# Shaping a helical minibinder against a recombinase-type domain

A phenylalanine on a β-strand, flanked by aliphatic side chains and within reach of several arginines, distinguished this binding site. It belonged to a resolvase/invertase-type recombinase catalytic domain-containing protein from Cunninghamellaceae, of which the sequence below may be a single domain.

Target: MSRPMTTVGYARKSPGKERFDARCSLLRKLVKRLEDRGLCTKVFISPSSQSDEPIMLRDEKKDNSMFLASISSCMGDMKNFRAMLNKKFKPVRLVVIDYAGLSTEPNDVRGFFRQYPQIKELVIDHGLTFEVIDRGDLLDNDDVLSRFDCRTSPKHRSA

Starting minibinder, 86 residues: DEDAELEEVEEDLEKLSQLRTIQMSEETITKLFKLFMRMLQLRDELRAASSKEEKKEALKKFKELKKEFEEIIAEARKEQEEEEEQ

All complexes described here were modelled, and every binding outcome was a prediction drawn from them, not a measurement.

The phenylalanine was the target's Phe130, which joined Leu39, Val123, Leu128 and Val132 in a nonpolar surface bordered by Arg37, Arg93 and Glu121. The binder met it mainly with its second helix. Each round made substitutions in the template, the best design so far, and was judged against it.

## 1. Thr30Asn and Glu85Ala

Thr30Asn in helix 2 and Glu85Ala in helix 3 were together predicted to be tolerated, and the template stayed. Thr30 had hydrogen-bonded to the target's Arg37 and rested against it, whereas asparagine kept only the bond. Position 85 made no steady contact. Elsewhere, binder Lys34 gained packing against that arginine, while binder Glu26 lost its salt bridge to it and Thr21 its packing against target Leu128.

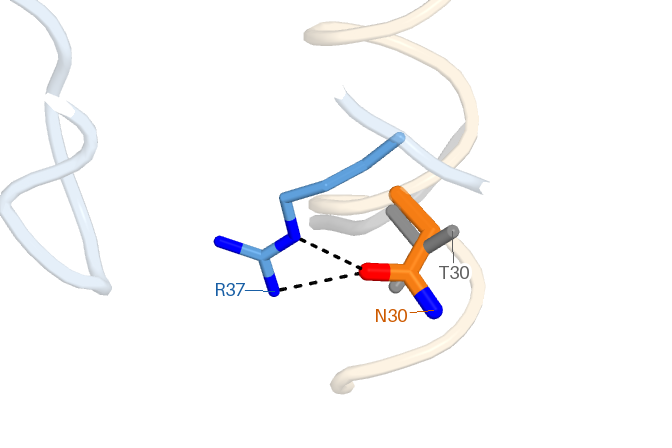
Thr30Asn beside target Arg37, with the old side chain gray, the new one orange and the target's residues blue. Throughout, dashed lines are the polar contacts of just the one model drawn; only those that persist from model to model count as bonds in the text.

## 2. Leu16Tyr and Phe69Ile

With Leu16Tyr in helix 1 and Phe69Ile in helix 3, predicted affinity was essentially unchanged, and neither was kept. Both original residues only grazed the target's Phe130. Tyrosine did the same and isoleucine made no lasting contact, so there was probably little to lose at these peripheral positions.

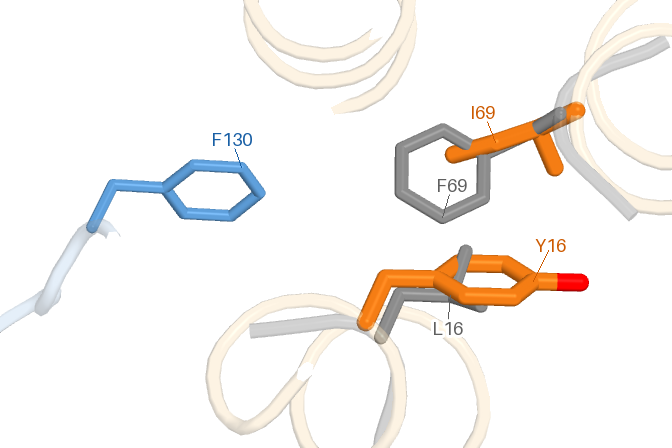
Leu16Tyr and Phe69Ile with target Phe130.

## 3. Phe33Leu

Predicted affinity increased with Phe33Leu, in helix 2, and this design became the template. The phenylalanine had lain against the target's Arg37, Asp125, Thr129 and Phe130, and leucine retained all but Asp125. Binder Ile29 now reached target Leu128 and binder Met37 reached Phe130, although binder Thr21 lost its packing and backbone hydrogen bond with Leu128. The smaller side chain may have let neighbouring nonpolar residues settle more closely, while no longer crowding a charged aspartate.

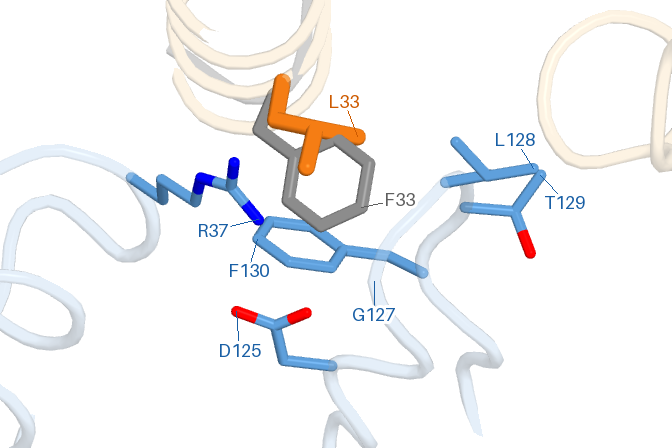
Phe33Leu among target Arg37, Asp125, Leu128, Thr129 and Phe130.

## 4. Thr30Asn

Thr30Asn on its own made a poorer predicted binder and was dropped. Asparagine preserved both the hydrogen bond and the packing with the target's Arg37, so its own contacts did not explain the result. One turn along helix 2, however, Leu33 lost its contact with that arginine. This may have outweighed the return of the bond from binder Thr21 to the target's Leu128 backbone.

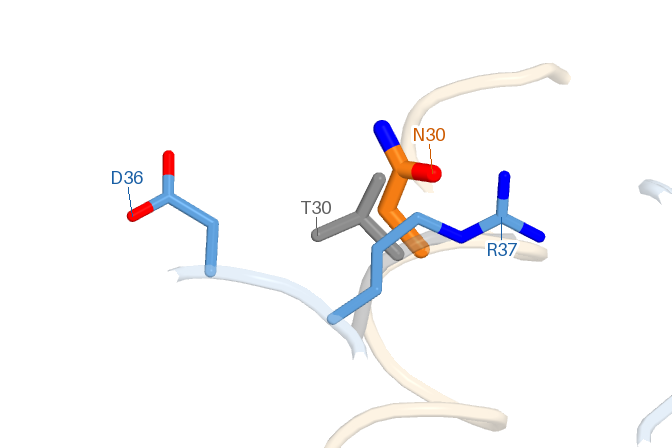
Thr30Asn next to target Asp36 and Arg37.

## 5. Lys34Arg

Lys34Arg, in helix 2, underperformed in silico, leaving the template unchanged. Lysine had leaned on the target's Asp36. Arginine kept that contact, hydrogen-bonded to the Asp36 backbone and extended to target Arg37 and Leu39, while binder Asp44 gained packing against target Met5. These additions did not account for the decline, though bringing a positive charge close to Arg37 could have carried a cost.

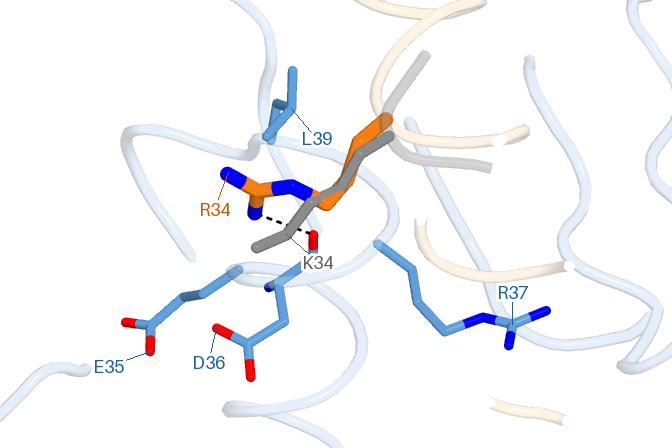
Lys34Arg with target Glu35, Asp36, Arg37 and Leu39.

## 6. Arg38Phe

Predicted affinity was lower with Arg38Phe, also in helix 2, and the arginine was retained. Either side chain lay against the target's Leu39, so the aromatic ring found no new partner. Meanwhile, binder Thr30 lost its hydrogen bond to target Arg37 and Leu33 lost its packing there, although Thr21 regained its bond to the target's Leu128 backbone. As in round 4, a looser hold on Arg37 was a plausible cause.

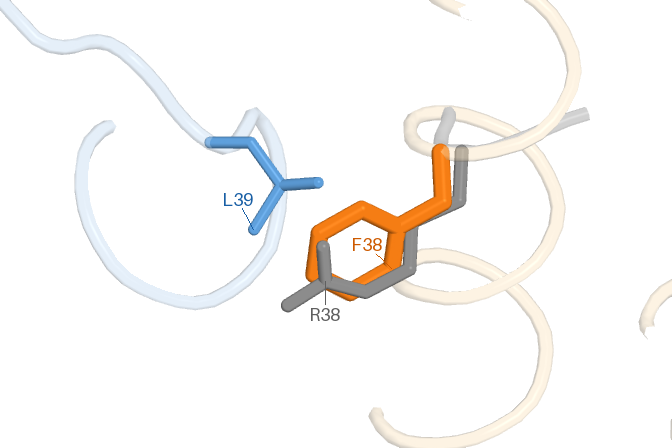
Arg38Phe beside target Leu39.

## 7. Asp44Pro

Asp44Pro, in helix 2, was predicted to be severely damaging and was discarded. Aspartate had formed a salt bridge with the target's Arg93, despite lying near the like-charged Glu121. Proline merely brushed target Arg3 and Arg93. Binder Ile29 also left target Leu128, and gains elsewhere, including a salt bridge from binder Arg43 to target Asp134, did not compensate. Proline has neither a charge nor a backbone NH, so the lost ion pair and a disturbed helix probably both contributed.

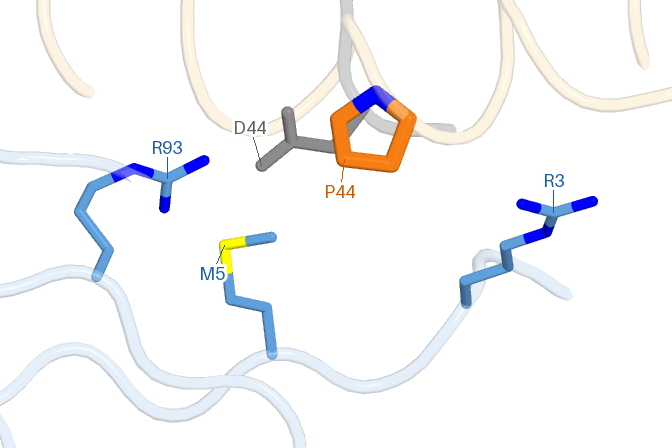
Asp44Pro near target Arg3, Met5 and Arg93.

## 8. Gln23Glu and Gln41Phe

Combining Gln23Glu, in the loop before helix 2, with Gln41Phe, within that helix, left predicted affinity about level, and the template stood. Position 23 had no steady contact either way. Gln41 had only skimmed the target's Thr7, Leu39 and Arg93, whereas phenylalanine packed against these and Arg3. Binder Ala48 also met target Pro4. An aromatic ring can lie well against leucine and along arginine side chains, yet the fuller packing brought this pair no net advantage.

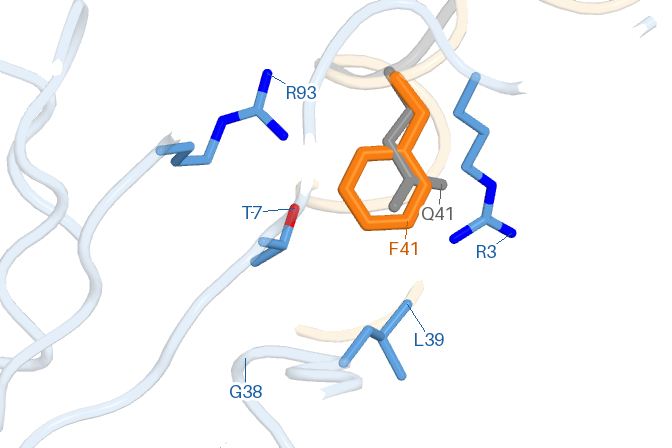
Gln41Phe among target Arg3, Thr7, Gly38, Leu39 and Arg93.

## 9. Leu19Arg and Gln41Phe

Leu19Arg, in the loop after helix 1, together with Gln41Phe outperformed the template in silico, and both were carried forward. Leu19 had rested on the target's Leu128 and Thr129, while arginine only grazed Thr129. Phe41 replaced glutamine's glancing contacts with packing against target Arg3, Leu39 and Arg93, and binder Asp44 and Ala48 both reached target Pro4.

The new contacts clustered around Phe41, but the same substitution had been part of a neutral pair in round 8. Neither change was tested alone, so the gain could be credited only to the combination.

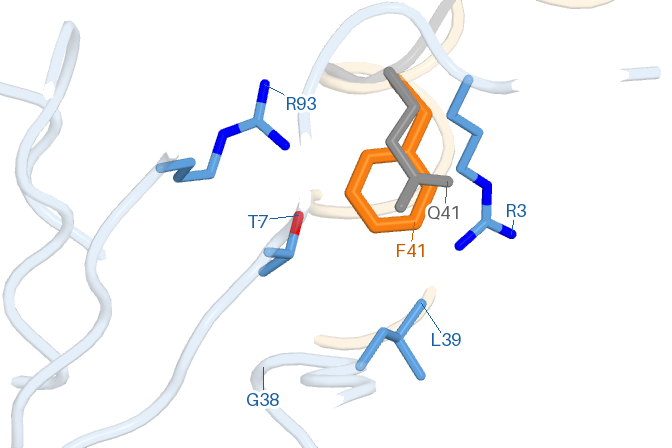
Gln41Phe with target Arg3, Thr7, Gly38, Leu39 and Arg93.

## 10. Leu40Glu and Phe41Ile

Predicted affinity decreased sharply with the adjacent helix 2 substitutions Leu40Glu and Phe41Ile, and both were rejected. Leu40 had sat against the target's Arg93 and Val132, and Phe41 against Arg3, Leu39 and Arg93. The variant could not be placed reliably on the target, so its contacts were unknown. Glutamate may have put a charge against nonpolar surface near target Glu121, and β-branched isoleucine may have lacked the ring's reach, but their effects could not be separated.

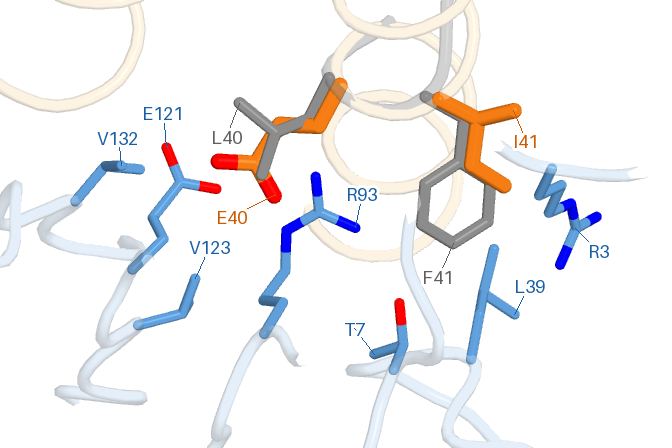
Leu40Glu and Phe41Ile, laid onto the earlier design's pose, near target Arg3, Leu39, Arg93, Glu121 and Val132.

## 11. Glu7Lys and Glu10Leu

The helix 1 pair Glu7Lys and Glu10Leu was predicted to be tolerated but was not adopted. Neither glutamate had engaged the target steadily, and Lys7 did not either. Leu10 reached the target's Phe130, while binder Leu13, Ser17 and Lys34 gained packing against target Thr129, Leu128 and Leu39, respectively. In exchange, hydrogen bonds were lost from binder Arg20 to the Leu128 backbone and from Thr30 to target Arg37.

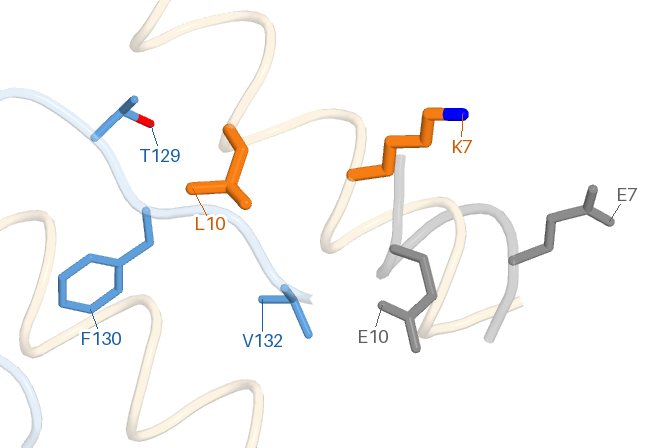
Glu7Lys and Glu10Leu, with the old binder laid onto the new pose, and target Thr129, Phe130 and Val132.

## 12. Glu10Leu

Glu10Leu alone was neither a better nor a poorer predicted binder, and the template remained. Leucine again met the target's Phe130, with the same gains and losses elsewhere as in round 11. The rearrangement therefore did not require Lys7. Extra packing from helix 1 appeared to be roughly offset by the hydrogen bonds it displaced.

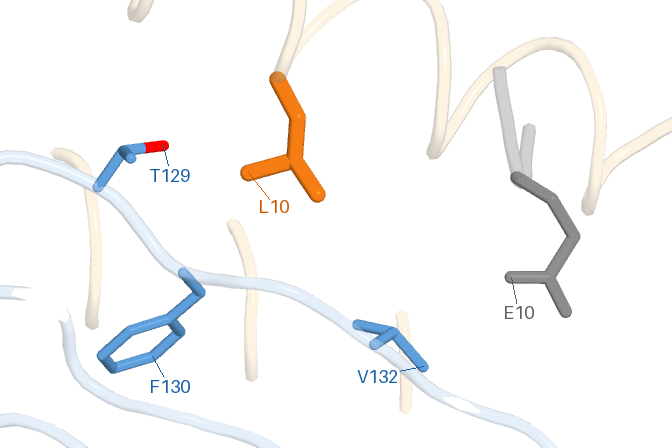
Glu10Leu, with the old binder laid onto the new pose, beside target Thr129, Phe130 and Val132.

## 13. Met37His

Met37His, in helix 2, gave a far poorer predicted binder, and methionine stayed. It had nestled against the target's Gly38, Leu39 and Phe130. Histidine kept these neighbours, added Val123 and hydrogen-bonded to the Gly38 backbone. However, binder Arg20 lost its bond to target Leu128, and binder Phe41 and Asp44 lost their packing against target Arg3 and Pro4. A rigid, polar ring probably fitted this largely nonpolar spot less well than flexible methionine, and the new bond may not have repaid the cost of burying it.

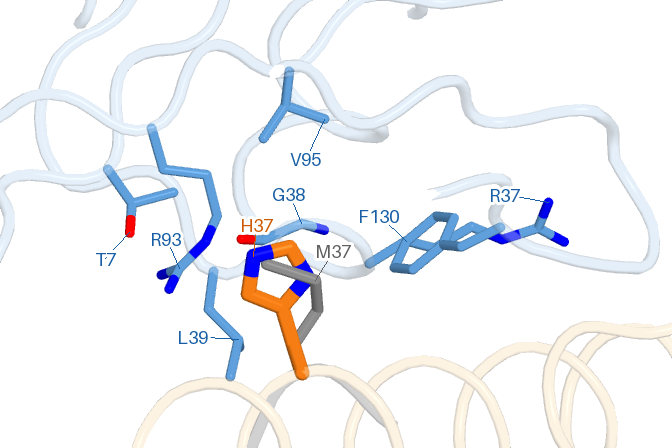
Met37His surrounded by target Arg37, Gly38, Leu39, Arg93, Val95 and Phe130.

## 14. Lys61Glu and Glu70Asp

Lys61Glu and Glu70Asp, both in helix 3, had no appreciable effect on predicted affinity and were not kept. Neither position made steady contact with the target before or after, which probably explained why even a charge reversal was accommodated.

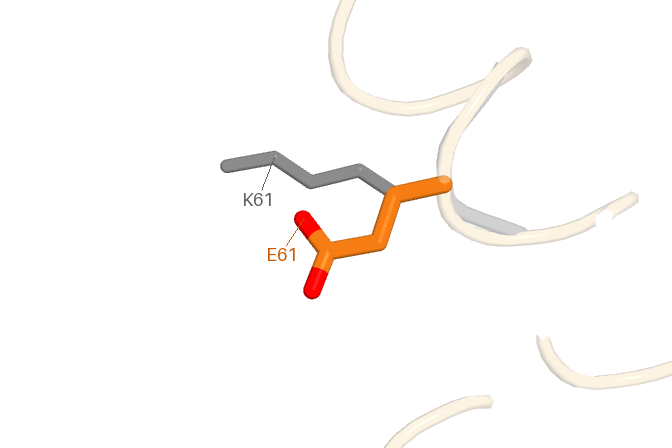
Lys61Glu, with no target residue close enough to be drawn.

## 15. Thr30Asn

On the template carrying Arg19, Leu33 and Phe41, Thr30Asn was predicted to be tolerated, and threonine remained. As in round 1, asparagine held the hydrogen bond to the target's Arg37 but gave up the packing. Unlike in round 4, binder Leu33 did not lose its contact with that arginine. The effect of this substitution thus seemed to depend on its background.

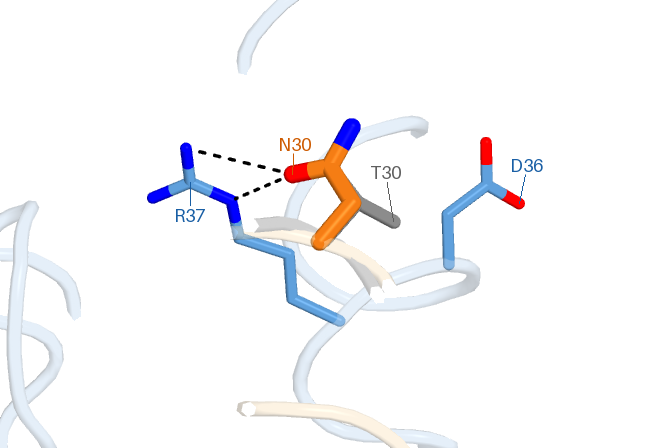
Thr30Asn alongside target Asp36 and Arg37.

## 16. Glu45Lys

Predicted affinity held about steady with Glu45Lys, in helix 2, so the template was unchanged. Glutamate had only brushed the target's Pro4, and lysine made no stable contact. Binder Phe41 lost its packing against target Arg3, and Asp44 and Ala48 lost theirs against Pro4, while binder Thr30 gained contact with target Asp36. The neutral result suggested that contacts with the target's N-terminal loop contributed little by themselves.

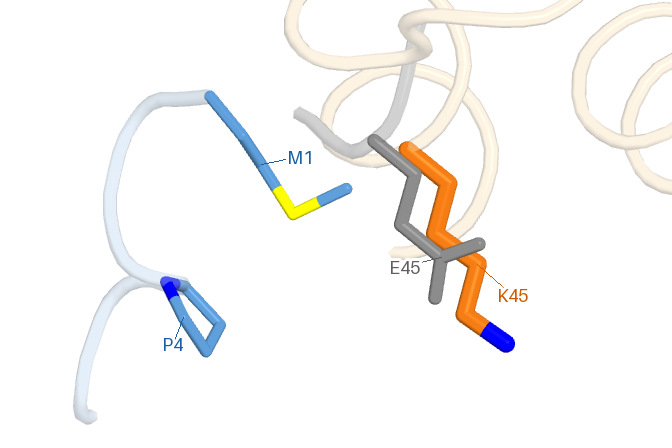
Glu45Lys near target Met1 and Pro4.

## The best design and what the target favors

The best design came from round 9 and carried Leu19Arg, Phe33Leu and Gln41Phe. Its predicted affinity was much higher than that of the starting binder, and its interface was modelled with confidence.

Final sequence: DEDAELEEVEEDLEKLSQRRTIQMSEETITKLLKLFMRMLFLRDELRAASSKEEKKEALKKFKELKKEFEEIIAEARKEQEEEEEQ

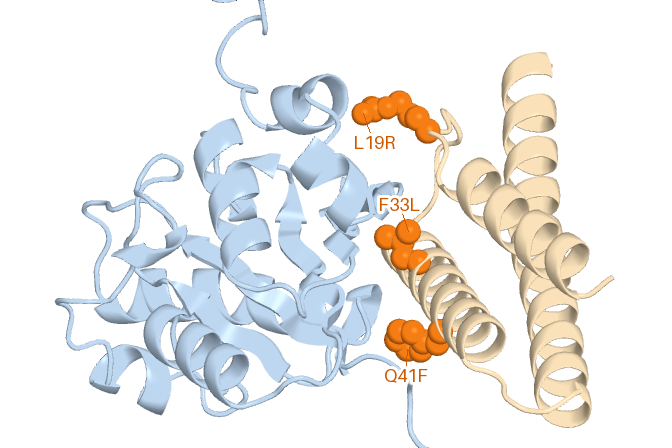
The whole final complex, with the target pale blue, the binder pale orange and side chains that differ from the start as orange spheres.

The predictions favored a nonpolar face on binder helix 2, with Ile29, Leu33, Phe36, Met37 and Leu40 covering the target's Leu39, Leu128, Phe130 and Val132. Leucine was preferred to phenylalanine at position 33, and methionine strongly to histidine at 37. Phe41 lay against target Leu39 and Arg93, but was advantageous only in the design that also carried Arg19.

Around this face, the favored design paired charges and hydrogen bonds: binder Glu26 and Thr30 with target Arg37, binder Asp44 with target Arg93, binder Arg43 with target Glu121, and binder Arg20 with the target's Leu128 backbone. Several of these positions were never varied, so their roles rested on modelled contacts alone.

The predictions argued most strongly against histidine at 37, proline at 44, and glutamate at 40 combined with isoleucine at 41. They also disfavored arginine at 34 and phenylalanine at 38, and gave no reason to replace Thr30 with asparagine. The changes tried in helices 1 and 3 offered no gain. Overall, they favored an unbroken helix 2 with well-fitting nonpolar side chains at its centre and complementary polar ones at its edges.